Q: What are we starting from, and how does it sit?

The target is [ribosomal protein bS18]-alanine N-acetyltransferase from Peptoniphilus: MKKITRIANKKDVDAIYEIEVENFEFPWSKNSIENAIVKDDLQDIIITEVDRKIVGYISYMIVFDEIHIANVAVKSEFRGQKISLDLFDFLTKMADEKKLKITLEVEEKNKIAFNLYRKYNFKILGKRNDYYGIDRDAYIMWRE

The binder is a nanobody, numbered sequentially along its chain: EVQLVESGGGLVQAGGSLRLSCVASGITISNDVMAWYRQPPGNERDWVATILDDILEYADSVKGRFTVSRDNAKNTLYLQMNSLEPEDTATYYCWDTSNNIWGQGTLVTVSS

The predicted pose of the binder on its target:
């Protein structure tokens, strides 16, 4: 079993879209994914592949000295195989090399994701009520 | 009327201590995620500390010197500031992040 974590390229768009649709109520379009990968120097997507199959990704943008995470997703059949660790190891290493901070929002009830981010030294800056819908609050988290 | 009112600021020598208070009225803050921010002269607001139930978070620049706490009976948030340095000079604001309400601030000046 071979795992590789890397920056996405144009060939990855369809696979990323499949994961996006599986995980989000309002997925990015394929065109938006392609633009993030190809056109915008301040946006990008990190992917992890297992045996040449893309199984998870992080999409983000850079604003000043901060990485703003837009989406984090792992294919359902690959959850529990530590794919998120490969993604966040890559992201945090890149952020440290470029002296960039990282911010994200996470649903309060998503304890698995919250605990992952705590492991990577994200701190809680605040909470937004009803961010994901009624009674679905989000923590705003920050890694220095 | 919903308000957060900070107090306890003032002039203090380096190495000294101050305790800031933030009294809430018109809302109950006991279940809210509350934070302290500070704005040094001529600069943007910087995060200082957050309190969420039993979780206390601190900016690296103040960790070990500052302590955030609250007293639910008094509807009050506190910031205990020890070992103050000139770099701690700022206007300190409390923020109810859950309801997006800011106080008006209290000035802390740390002299060398």
């Amino acid at each position: 079993m071979k795992k590789i974590t890397r920056i996405a390229n144009k060939k990855d768009v369809d696979a990323i879209y499949e994961i996006e649709v599986e995980n989000f109520e309002f997925p990015w379009s394929k065109n938006s994914i392609e633009n993030a990968i190809v056109k915008d120097d301040l946006q990008d997507i990190i992917i992890t592949e297992v045996d040449r199959k893309i199984v998870g990704y992080i999409s983000y943008m850079i604003v000043f000295d901060e990485i703003h995470i837009a989406n984090v997703a792992v294919k359902s059949e690959f959850r529990g195989q530590k794919i998120s660790l490969d993604l966040f190891d890559f992201l945090t290493k890149m952020a440290d090399e470029k002296k960039l901070k990282i911010t994200l929002e996470v649903e309060e009830k998503n304890k698995i994701a919250f605990n992952l981010y705590r492991k990577y030294n994200f701190k809680i800056l605040g909470k937004r009520n009803d961010y994901y819908g009624i009674d679905r609050d989000a923590y705003i988290m920050w890694r220095e | 009327e919903v308000q957060l009112v900070e107090s306890g600021g003032g002039l203090v020598q380096a190495g000294g201590s101050l305790r800031l208070s933030c009294v809430a009225s018109g809302i109950t803050i006991s279940n809210d995620v509350m934070a302290w921010y500070r704005q040094p002269p001529g600069n943007e607001r910087d995060w200082v500390a957050t309190i969420l139930d039993d979780i206390l978070e601190y900016a690296d620049s103040v960790k070990g010197r500052f302590t955030v706490s609250r007293d639910n009976a008094k509807n009050t948030l506190y910031l205990q500031m020890n070992s103050l340095e000139p770099e701690d000079t700022a206007t300190y604001y409390c923020w109810d992040t859950s309801n997006n309400i800011w106080g008006q601030g209290t000035l802390v000046t740390v002299s060398s």

A: It has no reliable predicted position on the target. All structures and effects here come from comparing computed interfaces, not from measurement. Each step makes swaps in the best binder so far, called the reference.

Q: Step 1 is T97W in CDR3, where Thr97 has no defined partner. Would it make the binder better?

A: Probably not; it looks worse. Tryptophan offers a broad aromatic surface, but the nanobody still finds no settled position.

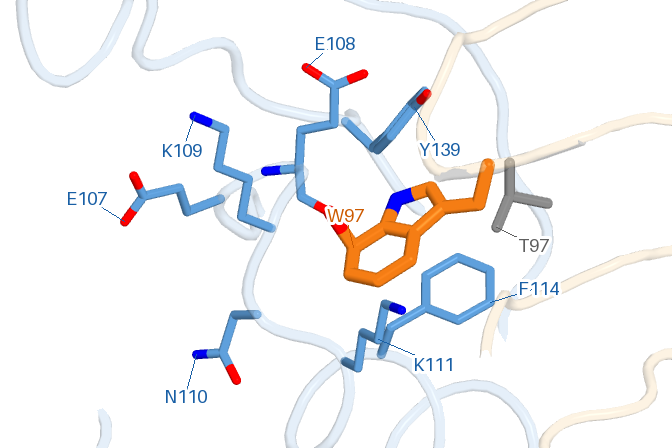
T97W near target Lys111, Phe114 and Tyr139, with the old binder overlaid on the new pose (old side chain gray, new orange, target residues blue). Here and below, any dashes link polar atoms that lie close in one sampled model; some don't hold up in repeat predictions, and the text doesn't count them.

Q: Step 2 pairs V33N in CDR1 with Y58H in CDR2. Neither old residue has known contacts. Does this hurt binding?

A: Yes, it is predicted to. Both positions become more polar, but with the placement still uncertain, no contact explains the drop.

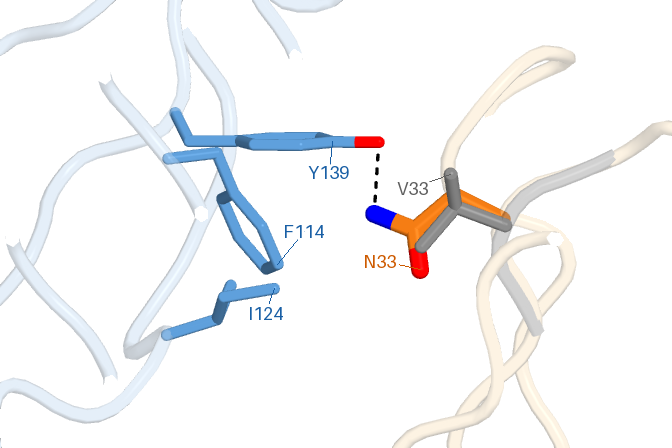
V33N near target Phe114, Ile124 and Tyr139, with the old binder overlaid on the new pose.

Q: Step 3 combines V33Q and A35Y in CDR1 with L52F in CDR2, again without established partners. Is affinity intact?

A: No, predicted affinity drops. Three larger side chains yield no dependable pose, and their effects cannot be separated.

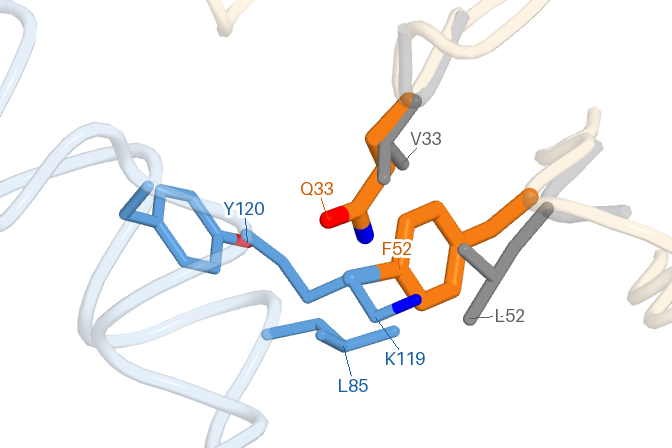
V33Q and L52F near target Leu85, Lys119 and Tyr120, with the old binder overlaid on the new pose.

Q: Step 4 makes T50F in CDR2, plus T97V and N99S in CDR3, none with contacts to go on. Better binder, worse or equivalent?

A: Worse, by prediction. Replacing two threonines with hydrophobic residues and shortening Asn99 leaves the nanobody unplaced. The starting design remains the reference.

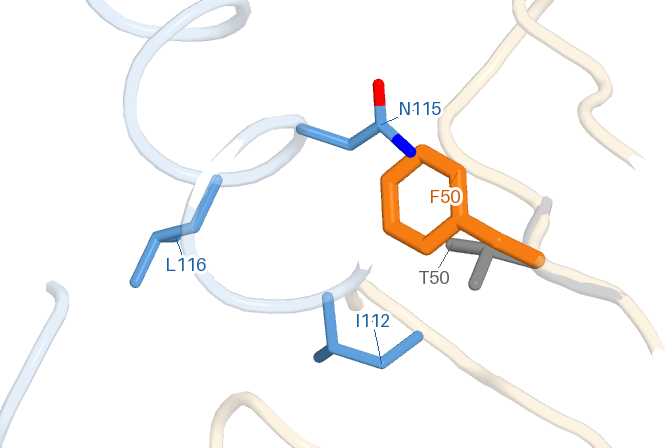
T50F near target Ile112, Asn115 and Leu116, with the old binder overlaid on the new pose.

Q: Step 5 is E57D in CDR2, where Glu57 has no assigned partner. How does it fare against the reference?

A: It fares far better in the prediction, and a defined pose appears. Asp57 forms a salt bridge with the target's Arg118, rests against Lys123 and hydrogen-bonds to the backbone of Ile124. Aspartate keeps the charge but is one carbon shorter, which probably sets its carboxylate at the right reach for both bonds. This becomes the reference.

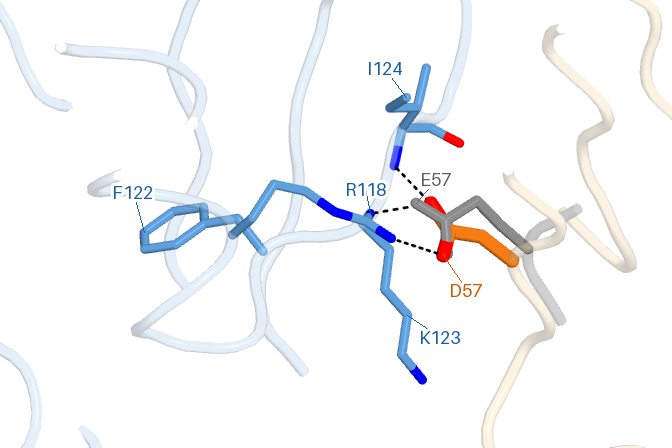
E57D with target Arg118, Phe122, Lys123 and Ile124.

Q: Step 6 is V33L. Val33 now lies against the target's Gly126 and Lys127. Briefly, what happens to binding?

A: The swap impairs predicted binding. Leu33 touches the target's Ile124, Gly126 and Tyr139, but not Lys127. The binder's Tyr37 gains a hydrogen bond to the backbone of target Leu125, while its Ile55 leaves target Phe114. The longer side chain may shift the fit, though these mixed changes give no clear cause. The swap is dropped.

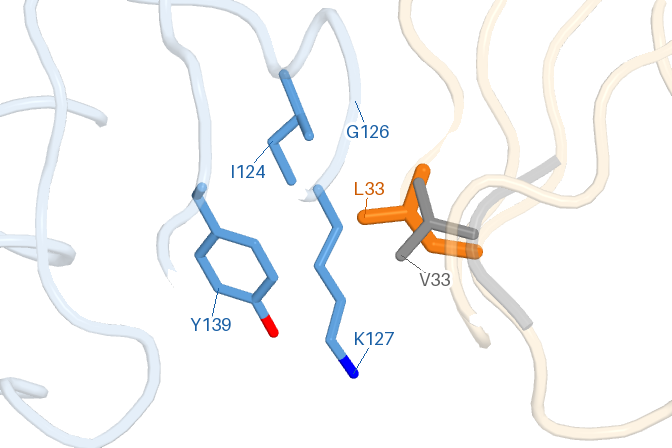
V33L with target Ile124, Gly126, Lys127 and Tyr139.

Q: Step 7 combines V33L with A59L in CDR2 and T97N. Val33 touches the target's Gly126 and Lys127, Ala59 grazes Lys123 and Glu144, and Thr97 meets Gly126 and hydrogen-bonds to the Lys127 backbone. Would these make the binder better?

A: Probably, yes, and all three enter the reference. Leu59 packs against the target's Trp142 and Glu144, Asn97 keeps the backbone bond and leans on Lys127, and Leu33 touches only Gly126. The binder's Thr50, Ile55 and Ser98 lose contacts with target Ile124, Phe114 and Asn129, respectively.

Leucine plausibly covers the tryptophan ring where alanine falls short. Since V33L alone looks worse, the gain presumably needs at least one of the other swaps, but neither is isolated.

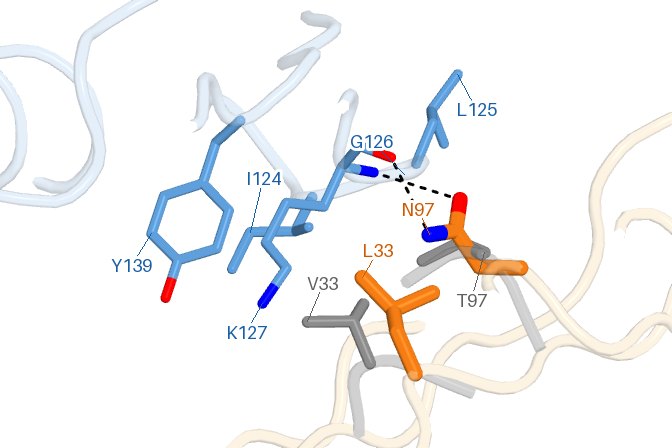
V33L and T97N with target Ile124, Leu125, Gly126, Lys127 and Tyr139.

Q: Step 8 pairs I55V in CDR2 with N97D. Ile55 sits on the target's Ile124, and Asn97 touches Lys127 and bonds to its backbone. Does this hurt binding?

A: Yes, severely in the prediction, and the pose becomes unreliable. Valine offers less hydrophobic surface. Aspartate might seem suited to a nearby lysine, but it lacks asparagine's hydrogen-bond donor. Either change could be responsible.

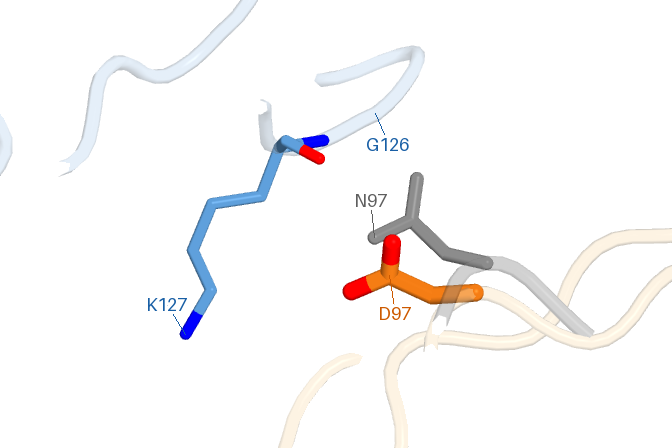
N97D near target Gly126 and Lys127, with the variant overlaid on the earlier pose.

Q: Step 9 is D57N. Asp57 pairs with the target's Arg118, touches Lys123 and bonds to the Ile124 backbone. Is affinity intact?

A: No, predicted affinity drops sharply, with no settled pose. Asparagine is about the same size but neutral, so it cannot form the salt bridge. Together with step 5, this suggests that both charge and length matter here.

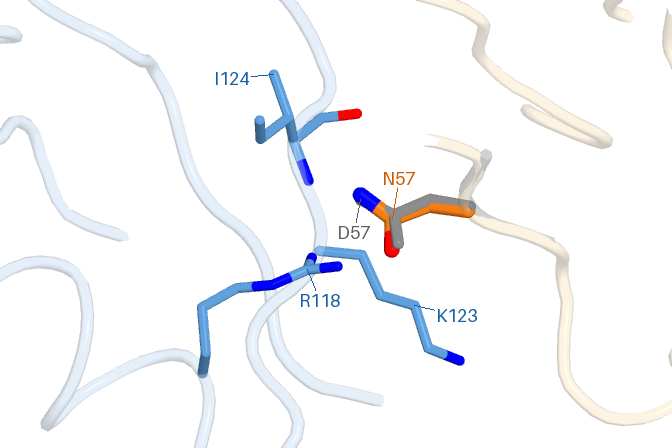
D57N near target Arg118, Lys123 and Ile124, with the variant overlaid on the earlier pose.

Q: Step 10 is L59Y, where Leu59 rests on the target's Trp142 and Glu144. Better, worse or equivalent?

A: A far worse binder, as computed. Tyr59 touches the same two residues, so the contacts alone do not explain it. Its larger, rigid ring may fit this surface less well than leucine does.

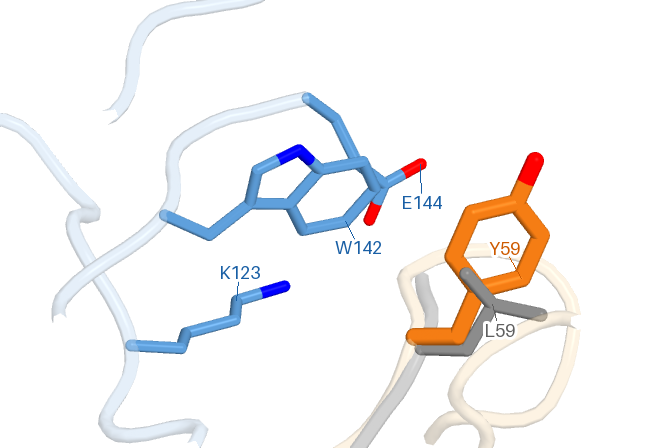
L59Y with target Lys123, Trp142 and Glu144.

Q: Step 11 combines D57V and L59A. Asp57 engages the target's Arg118, Lys123 and Ile124, while Leu59 covers Trp142 and Glu144. How does the variant fare?

A: Far worse by prediction, without a dependable placement. Valine can make neither of aspartate's polar bonds, and alanine offers less packing. The step 5 design holds a pose with Ala59, which makes D57V the likelier cause.

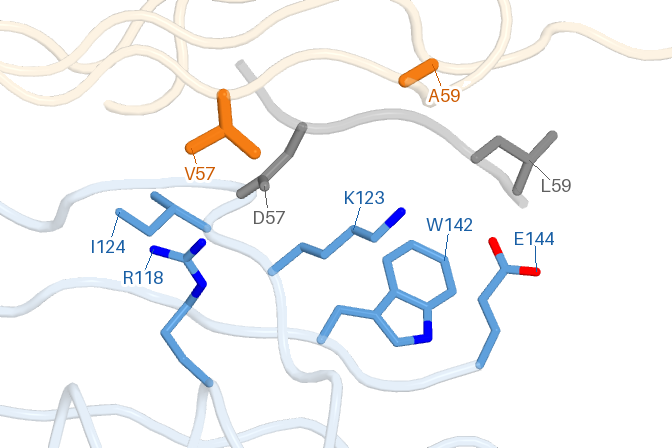
D57V and L59A with target Arg118, Lys123, Ile124, Trp142 and Glu144.

Q: Step 12 pairs L33E with D57E. Leu33 touches the target's Gly126, and Asp57 has its contacts with Arg118, Lys123 and Ile124. Briefly, the effect on binding?

A: Predicted binding is greatly impaired, and the pose is lost. Glu57 looking too long would agree with step 5, but putting a charge against the glycine could also contribute.

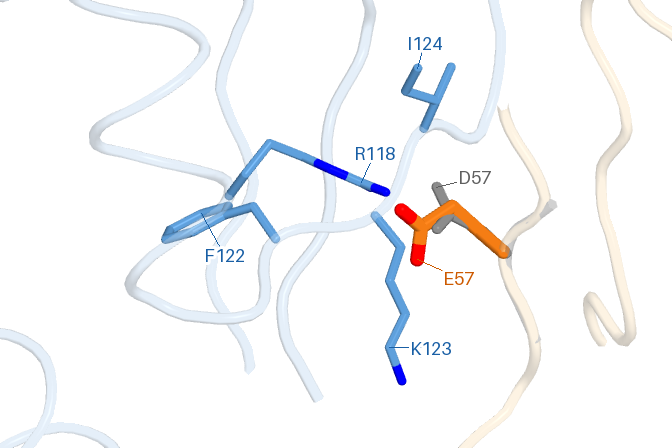
D57E near target Arg118, Phe122, Lys123 and Ile124, with the variant overlaid on the earlier pose.

Q: Step 13 makes T50S, I55L and D57N. Thr50 bonds to the backbone of target Ile124, Ile55 packs against that residue, and Asp57 engages it along with Arg118 and Lys123. Would this make the binder better?

A: Probably not; it looks far worse and has no stable placement. D57N does comparable damage alone, so little can be learned about the two conservative swaps beside it.

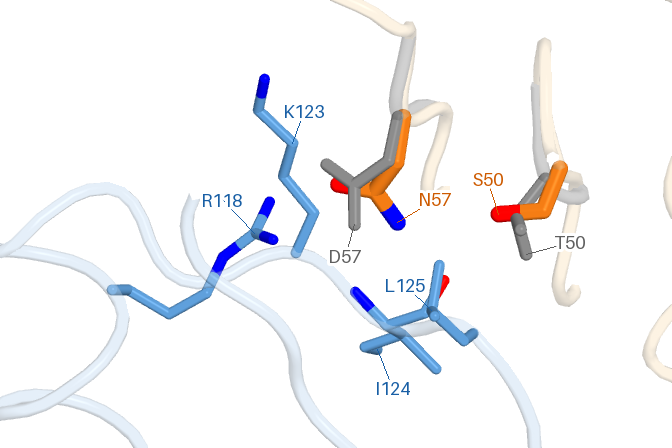
D57N and T50S near target Arg118, Lys123, Ile124 and Leu125, with the variant overlaid on the earlier pose.

Q: Step 14 pairs L52I with N99R. Leu52 lies against the target's Tyr139, while Asn99 has no lasting contact. Does this hurt binding?

A: No, it is predicted to help, and both swaps join the reference. Ile52 only brushes the target's Ile124, Lys127 and Tyr139, and Arg99 has no consistent partner. These contacts do not account for the gain, and neither swap can take the credit alone.

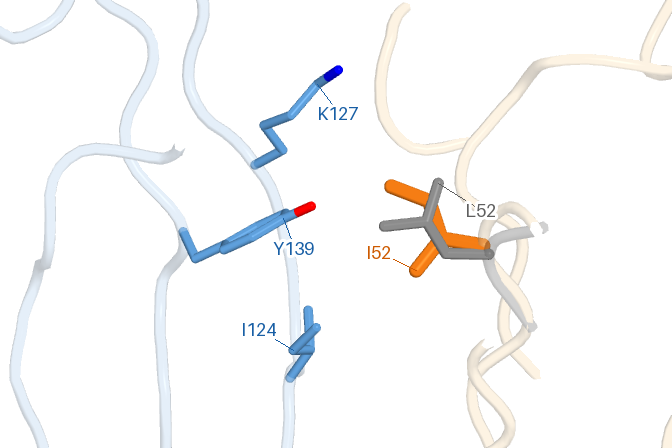
L52I with target Ile124, Lys127 and Tyr139.

Q: Step 15 combines T50M, I55Q and N97D. Thr50 and Ile55 touch the target's Ile124, with Thr50 bonding to its backbone. Asn97 touches Gly126 and Lys127, bonding to the latter's backbone. Is affinity intact?

A: No, predicted affinity falls steeply and the pose becomes uncertain. Methionine lacks threonine's hydroxyl, glutamine puts a polar group at a hydrophobic contact, and aspartate removes a donor. Any of these could matter.

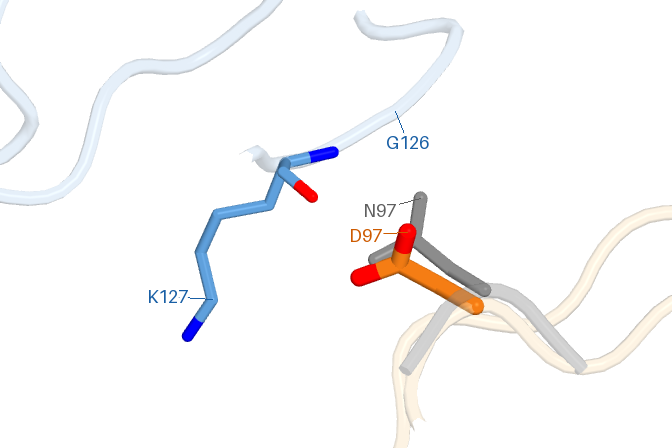
N97D near target Gly126 and Lys127, with the variant overlaid on the earlier pose.

Q: Which design comes out best?

A: The one from step 14, carrying V33L, L52I, E57D, A59L, T97N and N99R. It is predicted to be far better than the start, with moderate confidence in its interface.

Its sequence is: EVQLVESGGGLVQAGGSLRLSCVASGITISNDLMAWYRQPPGNERDWVATIIDDILDYLDSVKGRFTVSRDNAKNTLYLQMNSLEPEDTATYYCWDNSRNIWGQGTLVTVSS

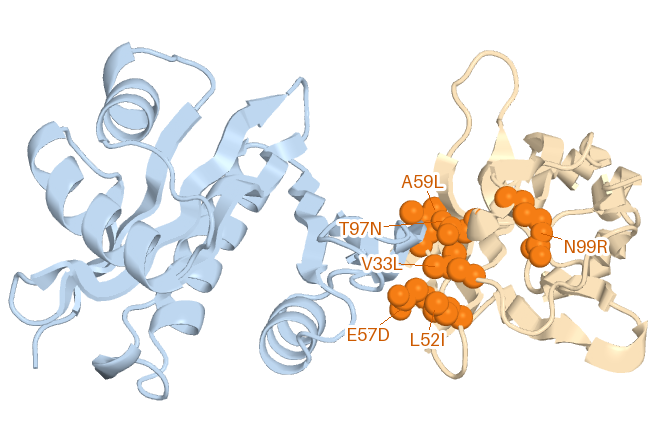
The final complex, with the target pale blue, the binder pale orange and the changed side chains as orange spheres.

Q: What does this target want from a binder?

A: The predictions favor a binder lying along the target's strand from Lys123 to Lys127, combining backbone hydrogen bonds with hydrophobic packing. The clearest preference is for a short, negative side chain at binder position 57, where aspartate reaches both target Arg118 and the Ile124 backbone.

Along that strand, the binder's Thr50 and Asn97 supply polar side chains for backbone bonds, Tyr58 bonds through its own backbone, and Ile55 and Leu33 cover target Ile124 and Gly126. Leu59 provides a medium-sized aliphatic contact with target Trp142. The framework takes part too, though no swap tests it: Trp47 packs against target Lys123, Leu125 and Trp142, and Asp60 forms a salt bridge with Lys123 and a backbone bond with Glu144, despite that residue's like charge.

The predictions argue against lengthening or neutralizing Asp57, and against tyrosine at 59. They also discourage aspartate at 97 and replacing Ile55, though those swaps appear only in combinations.